# Nanobody recognition of a Salinisphaera nucleotidyltransferase family protein

The target was a nucleotidyltransferase family protein from an unclassified Salinisphaera.

Target sequence: MIRADYNPYMHALIENNRRAIAELCRRHRVHRLEVFGSLLRDDFDARDSDVDLIVEFEQDAAHSFENYLALKESLEHLFERSVDLIEPRTIRNRRLRHYIEQSKSSVYDAA

Starting nanobody, numbered sequentially along its chain: DVQLQASGGGSVQAGGSLRLSCVASQNVSLRHSAGWYRQVPGSQRERVALIGRYITMYAGSVEGRFTISRDNAKNSIYLQMNNLKPEDSAVYYCRAYSRRVYWGQGTQVTVSS

Predicted starting complex, target first:
Amino acid sequence: MIRADYNPYMHALIENNRRAIAELCRRHRVHRLEVFGSLLRDDFDARDSDVDLIVEFEQDAAHSFENYLALKESLEHLFERSVDLIEPRTIRNRRLRHYIEQSKSSVYDAA
Amino acid sequence: DVQLQASGGGSVQAGGSLRLSCVASQNVSLRHSAGWYRQVPGSQRERVALIGRYITMYAGSVEGRFTISRDNAKNSIYLQMNNLKPEDSAVYYCRAYSRRVYWGQGTQVTVSS
């Protein structure tokens, strides 16, 4: 297999929605949002790929199941696809953590 | 046309267990995000459990008692419900997002005190 390149569809999906993403992040008290897993397989239909996101909420924000799910569903609506919304503290697998750190890119930072 | 088939509901006494199953048709993938919701008549559906590619999430009211799982070979997800309480009585629905949202038809769970 040839080395998978950056997913142009996934990149455009983020960039075309940057303002809406920022509004959702502010509403749901997100401190930082990052996307990861930008590699593609040659035979892959990128339109069906999950959007894989790492979310860090504000320190005082409720990490309630309801706020988390409301953000997830809003992002799924916005992107018209499944969103895996992962908090860093829940990642136990060392290999997965390393993969995420190698491939992640910033989407939103609360300054 | 039913794309997600939910089953396994029934009546049990408080403290009992049930296992729900949701089987997807071949044109609906459960490899990504899927989950279980429940609804008491007259109320909005509430989120119970989600299974994603990397992790699972639970409503606080069921954490430690319910376990969601997935069998990709059978294109199915399950909800193991232990130590059931009367407040768990509801119609349980599976949901999947595969290009769009799909809902199962629901399966009734009734827990008597």

All structures and binding outcomes here were computed, not measured in a laboratory.

## Trial 1: Y54F + Y97K

With Y54F + Y97K, predicted binding was much weaker than for the starting design. In the binder's CDR2, Y54 had rested against target F36, I86 and L96. In CDR3, Y97 had lain along target E76, E80, R81 and S82, hydrogen bonding to the backbone of E80 and R81. Both tyrosine hydroxyls were removed, but the variant could not be placed reliably, so the cause stayed unclear. The starting design remained the current lead.

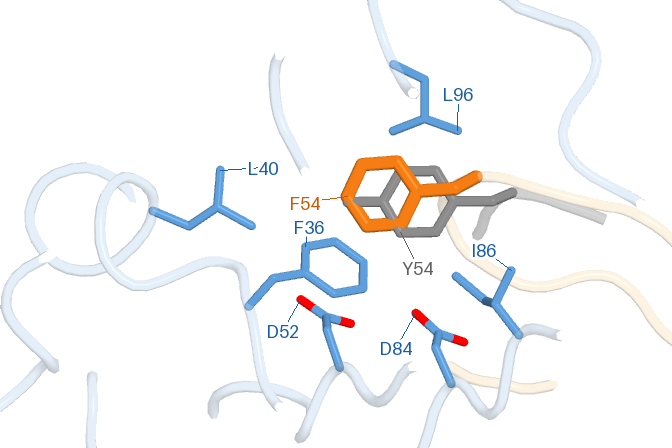
Y54F near target F36, I86 and L96, with the old side chain gray, the new one orange and target residues blue. These views use one predicted model apiece and draw its polar contacts as dashes; the discussion ignores those that don't recur across predictions.

## Trial 2: R53H + I55Y

The CDR2 pair R53H + I55Y scored about level with the current lead and was not kept. R53 had made a backbone hydrogen bond with target D84, whereas histidine only grazed target D50. Y55 preserved the isoleucine's contact with target I86, reached L96 and hydrogen bonded to D84. Binder Q44 and Y54 also gained contacts, with target F65 and R41 respectively. Gains and losses may have cancelled.

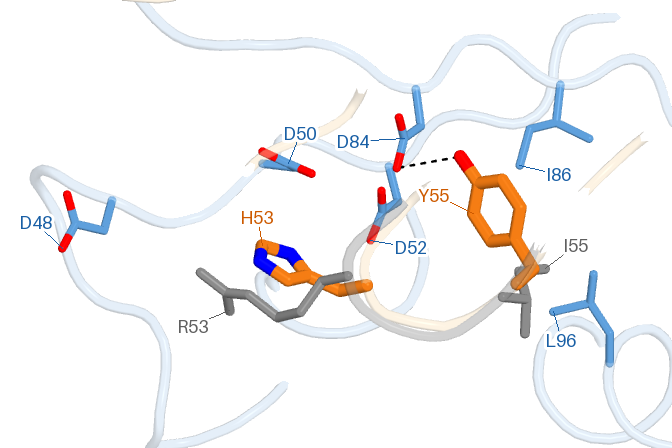
R53H and I55Y near target D50, D84, I86 and L96, with the old binder laid onto the new pose.

## Trial 3: S33T + R95I

S33T + R95I was far inferior by the score and was dropped. S33 in CDR1 had hydrogen bonded to target K72, and R95 in CDR3 had formed a salt bridge with target E76. Isoleucine cannot pair with a carboxylate, and threonine's extra methyl may have crowded a polar site, though no dependable structure emerged to test either idea.

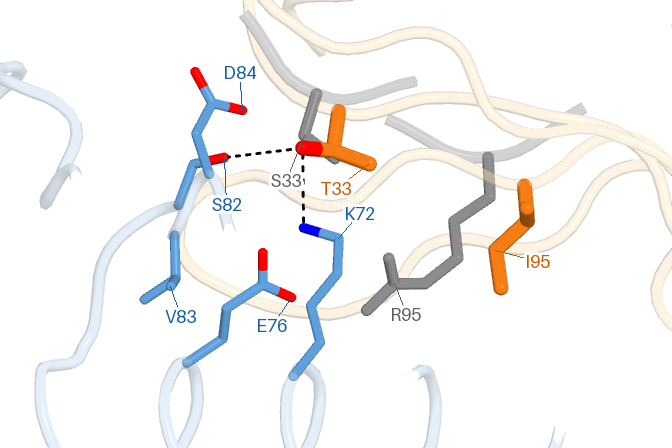
S33T and R95I beside target K72, E76 and S82.

## Trial 4: R53Y + M57W

R53Y + M57W scored far below the current lead. Binder R53 had bonded to target D84, while M57 had fitted against target F65 and Y68. Two flexible CDR2 side chains became bulky rings, which may have been hard to accommodate, but their placement was uncertain.

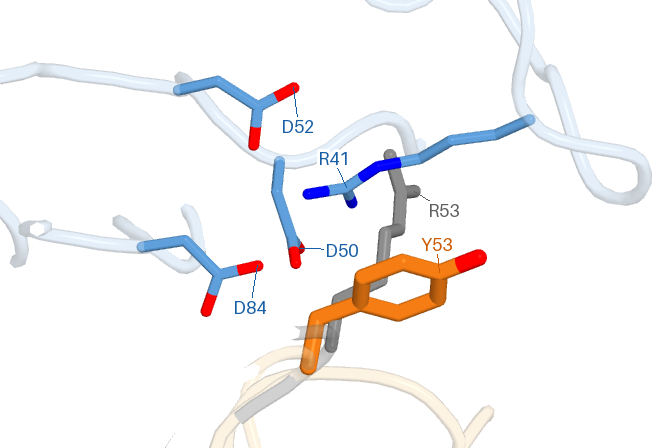
R53Y among target R41, D50, D52 and D84.

## Trial 5: R53S + M57V + Y97R + R100D

Predicted binding was weaker after R53S + M57V + Y97R + R100D, leaving the current lead in place. The changes shortened two CDR2 residues that had met target D84, F65 and Y68, and replaced the CDR3 tyrosine beside target E76. Binder R100 had lacked a steady partner. Without a trustworthy pose, the loss could not be traced to any one change.

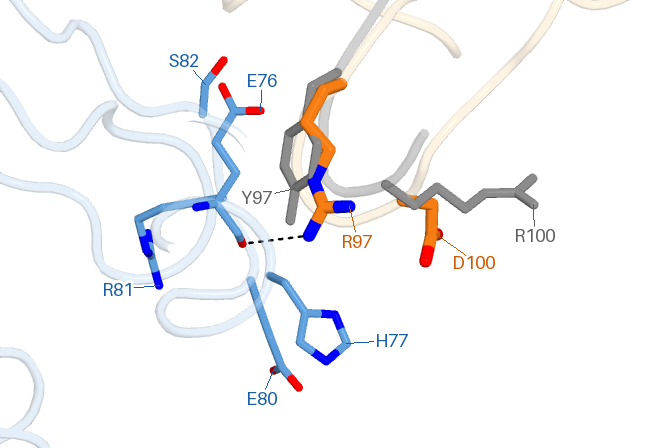
Y97R and R100D with target E76, E80, R81 and S82.

## Trial 6: I55R + Y58W + A59R + R99K

The set I55R + Y58W + A59R + R99K scored below the current lead. Binder I55 and A59 had touched target I86 and F65 respectively, while Y58 had only brushed target F65, and R99 target D48. Putting charged arginines at two nonpolar contacts was a plausible cost, although the new arrangement was unresolved.

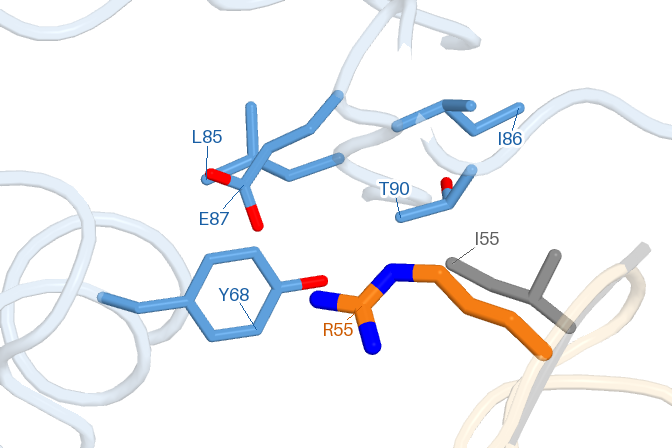
I55R near target Y68, I86 and E87.

## Trial 7: I55F + A59L

I55F + A59L proved inferior by the score and was discarded. These changes kept the CDR2 partners of target I86 and F65 nonpolar but enlarged them, and no convincing pose resulted. Since tyrosine had been accommodated at binder position 55 in trial 2, bulk there alone seemed an incomplete explanation.

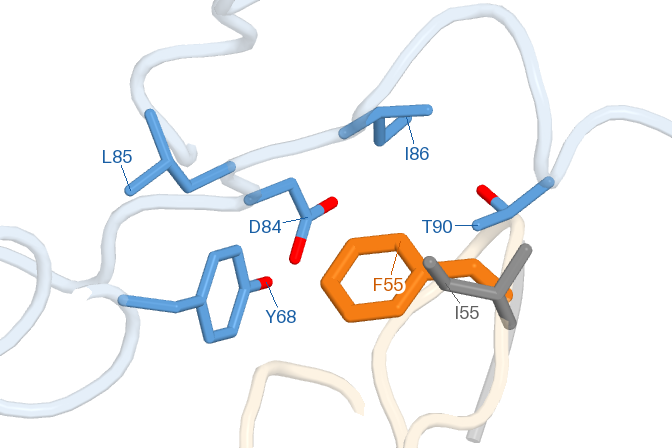
I55F beside target Y68, D84 and I86.

## Trial 8: H32D + Y97R

H32D + Y97R left predicted binding essentially unchanged and was not adopted. In CDR1, H32's hydrogen bond to target D50 gave way to a close approach of two negative charges. R97 touched target E76 and E80 and bonded to the E76 backbone, but lacked the tyrosine's contacts with target R81 and S82. The binder shifted, and its S33 gained a hydrogen bond to target E76, perhaps offsetting the repulsion.

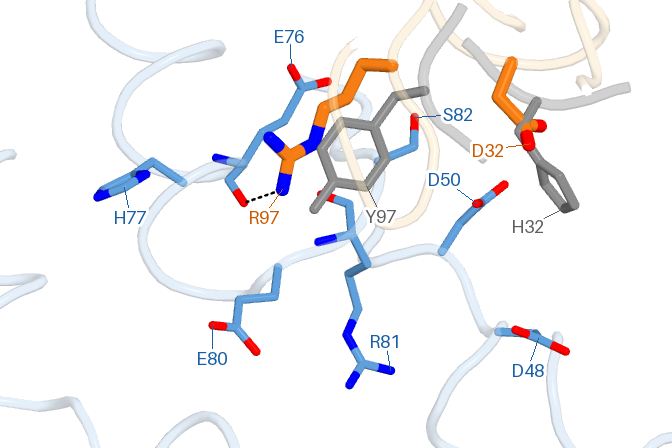
H32D and Y97R with target D50, E76, E80 and R81.

## Trial 9: L50V + M57K

With L50V + M57K, predicted binding was stronger, and this variant became the current lead. In CDR2, K57 lay against target F65 and Y68 as methionine had, and added a salt bridge to target E87. The smaller V50 kept target L69 but no longer reached K72. Elsewhere, binder R53 settled against target D84, and I55 lost touch with target I86.

Lysine seemed suited to this site because its hydrocarbon stem could cover aromatic rings while its charged tip met an acid. Its contribution was not separated from the valine's, however.

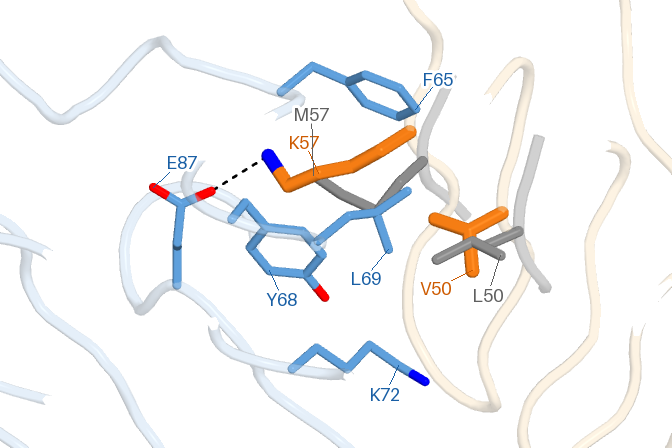
L50V and M57K among target F65, Y68, L69, K72 and E87.

## Trial 10: Y54K + T56I + Y58L + S98T

Y54K + T56I + Y58L + S98T scored above the current lead, and all four changes were carried forward. Binder Y54 had rested on target D84, I86 and L96. Lysine retained I86, touched F36, formed a salt bridge with D52 and made a backbone hydrogen bond with D84, suggesting another useful pairing of a nonpolar stem and a positive tip.

Binder I56 had no steady contact, and L58 and T98 only skimmed the target, although indirect effects remained possible. Binder S33, R53 and I55 gained contacts with target S82, D50 and I86 respectively. Meanwhile, R95 lost its bridge to target E76, and Y97 its bond to the target R81 backbone.

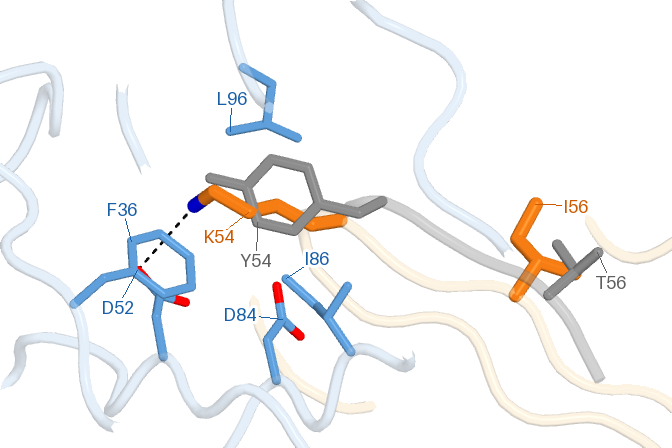
Y54K and T56I with target F36, D52, D84 and I86.

## Trial 11: V50L + K57M + Y97F + R99G

Predicted binding became much weaker with V50L + K57M + Y97F + R99G, so none was retained. Besides restoring leucine next to target L69, the changes removed the charges that binder K57 and R99 had paired with target E87 and D48. They also deleted the hydroxyl of Y97, which had bonded to the target E76 backbone. Lost polar contacts were a likely cause, but the variant had no reliable pose.

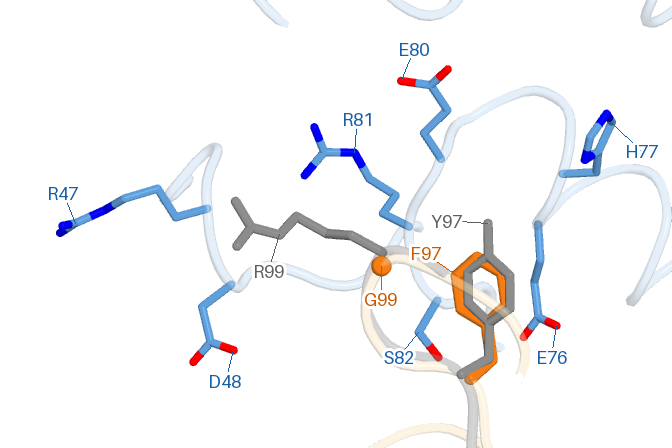
Y97F and R99G near target D48, E76, R81 and S82.

## Trial 12: H32Y + K54Y + K57A + T98S

By the score, H32Y + K54Y + K57A + T98S was inferior to the current lead. Y32 touched target S49 and D50 without histidine's hydrogen bond. Y54 spread onto target L96 but could not form the D52 salt bridge, and A57 kept target F65 while losing Y68 and E87. S98 had no steady partner. Binder R95 regained its bridge to target E76, yet this and the broader aromatic contact apparently failed to repay the losses.

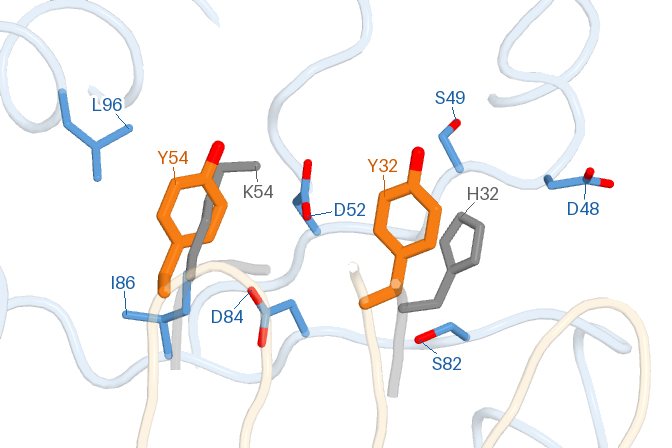
H32Y and K54Y with target S49, D52, D84, I86 and L96.

## Trial 13: H32Y + K54Y + I56T + K57A

H32Y + K54Y + I56T + K57A scored far below the current lead. Again the hydrogen bond to target D50 and the salt bridges to D52 and E87 disappeared, while binder R95 recovered target E76. This variant differed from the previous one only in having threonine at binder positions 56 and 98. Neither isoleucine nor threonine at 56 held a steady contact, so the contacts did not readily explain the larger drop.

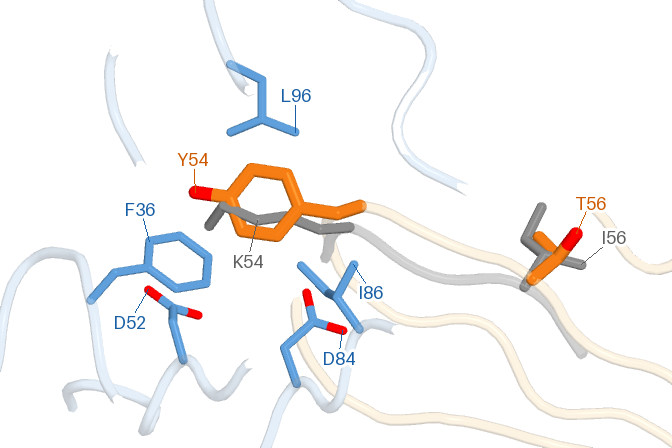
K54Y and I56T with target F36, D52, D84 and I86.

## Trial 14: K57R + Y97R

K57R + Y97R was superior by the score and became the current lead. R57 preserved lysine's contacts with target F65 and Y68 and its bridge to E87. R97 lay against target E76, R81 and S82 but lacked the tyrosine's hydrogen bonds. No new contact accounted for the gain. Extra positive charge near target acids may have helped in this setting, though Y97R had also appeared in one lower-scoring variant and one level variant.

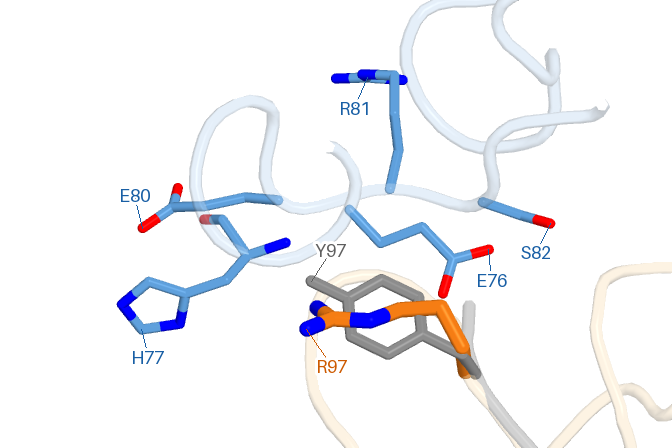
Y97R beside target E76, E80, R81 and S82.

## Trial 15: S33A + T98W

S33A + T98W gave weaker predicted binding and was set aside. Binder S33 had by now hydrogen bonded to target K72, E76 and S82, and alanine retained only the backbone bond with S82. In CDR3, W98 exchanged threonine's glancing contacts for one with the target's R47. The loss of a small, well-connected hydroxyl was a plausible explanation, although the tryptophan could also have contributed.

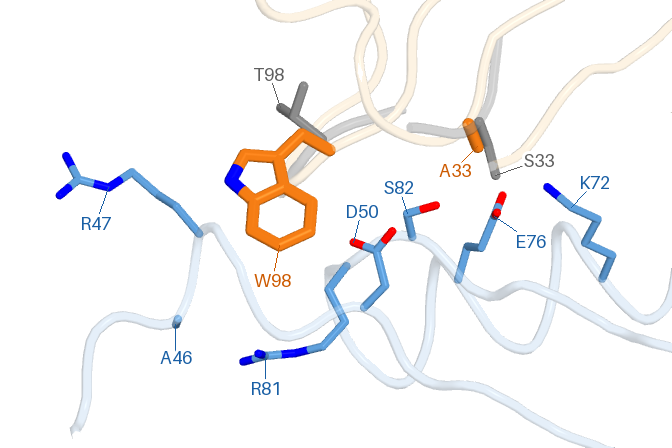
S33A and T98W with target R47, K72, E76 and S82.

## Trial 16: R53K + R57G + R97S + R99E

The combination R53K + R57G + R97S + R99E scored far below the current lead. Binder R53 had formed salt bridges with target D48 and D50, R57 had joined target F65, Y68 and E87, and R97 had lain beside target E76. R99E might have relieved repulsion from target R81, but stripping so much positive charge and contact surface probably outweighed any benefit. The modelled complex was too uncertain to confirm this.

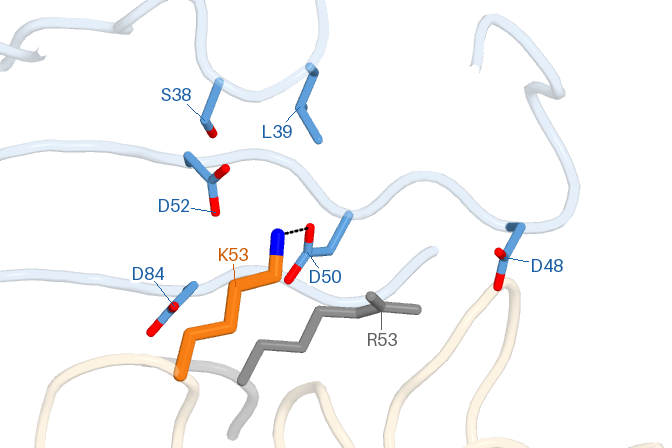
R53K near target D48, D50, D52 and D84.

## L50V + Y54K + T56I + M57R + Y58L + Y97R + S98T

The best design overall came from trial 14 and accumulated changes from trials 9, 10 and 14. Its predicted binding was much stronger than that of the starting nanobody, and its interface was modelled with confidence.

Final sequence: DVQLQASGGGSVQAGGSLRLSCVASQNVSLRHSAGWYRQVPGSQRERVAVIGRKIIRLAGSVEGRFTISRDNAKNSIYLQMNNLKPEDSAVYYCRARTRRVYWGQGTQVTVSS

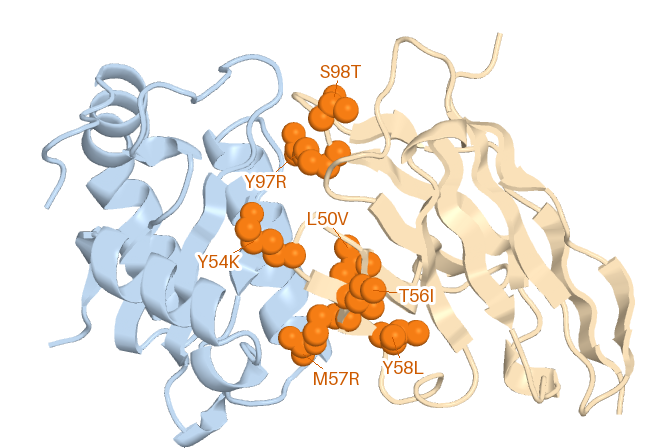
The whole final complex, with the target pale blue, the binder pale orange and side chains that differ from the start as orange spheres.

## What the target wanted from a binder

The predictions favored long, positive CDR2 side chains where target acids bordered nonpolar surface. Lysine at binder position 54 spanned target I86 and D52, and lysine or arginine at 57 spanned target F65, Y68 and E87. Binder R53 paired with target D48 and D50. Because every trial combined changes, these preferences remained inferences.

Around that core, the favored design used modest nonpolar residues, V50, I55 and A59, against target L69, I86 and F65. In CDR1, H32 hydrogen bonded to target D50, and the small S33 to target K72, E76 and S82. The binder's framework residues Y37 and R47, never varied, engaged target E73, with R47 also bridging to E66. In CDR3, R95 rested against target E73, and position 97 accommodated tyrosine or arginine.

The predictions disfavored combinations that removed the positive charges at binder positions 54 and 57, replaced S33, enlarged A59, or put lysine, phenylalanine or serine at 97. Positive charge alone was not enough, since the set with arginines at 55 and 59 scored lower. It appeared most useful where the side chain could preserve a nonpolar contact and also reach a target carboxylate.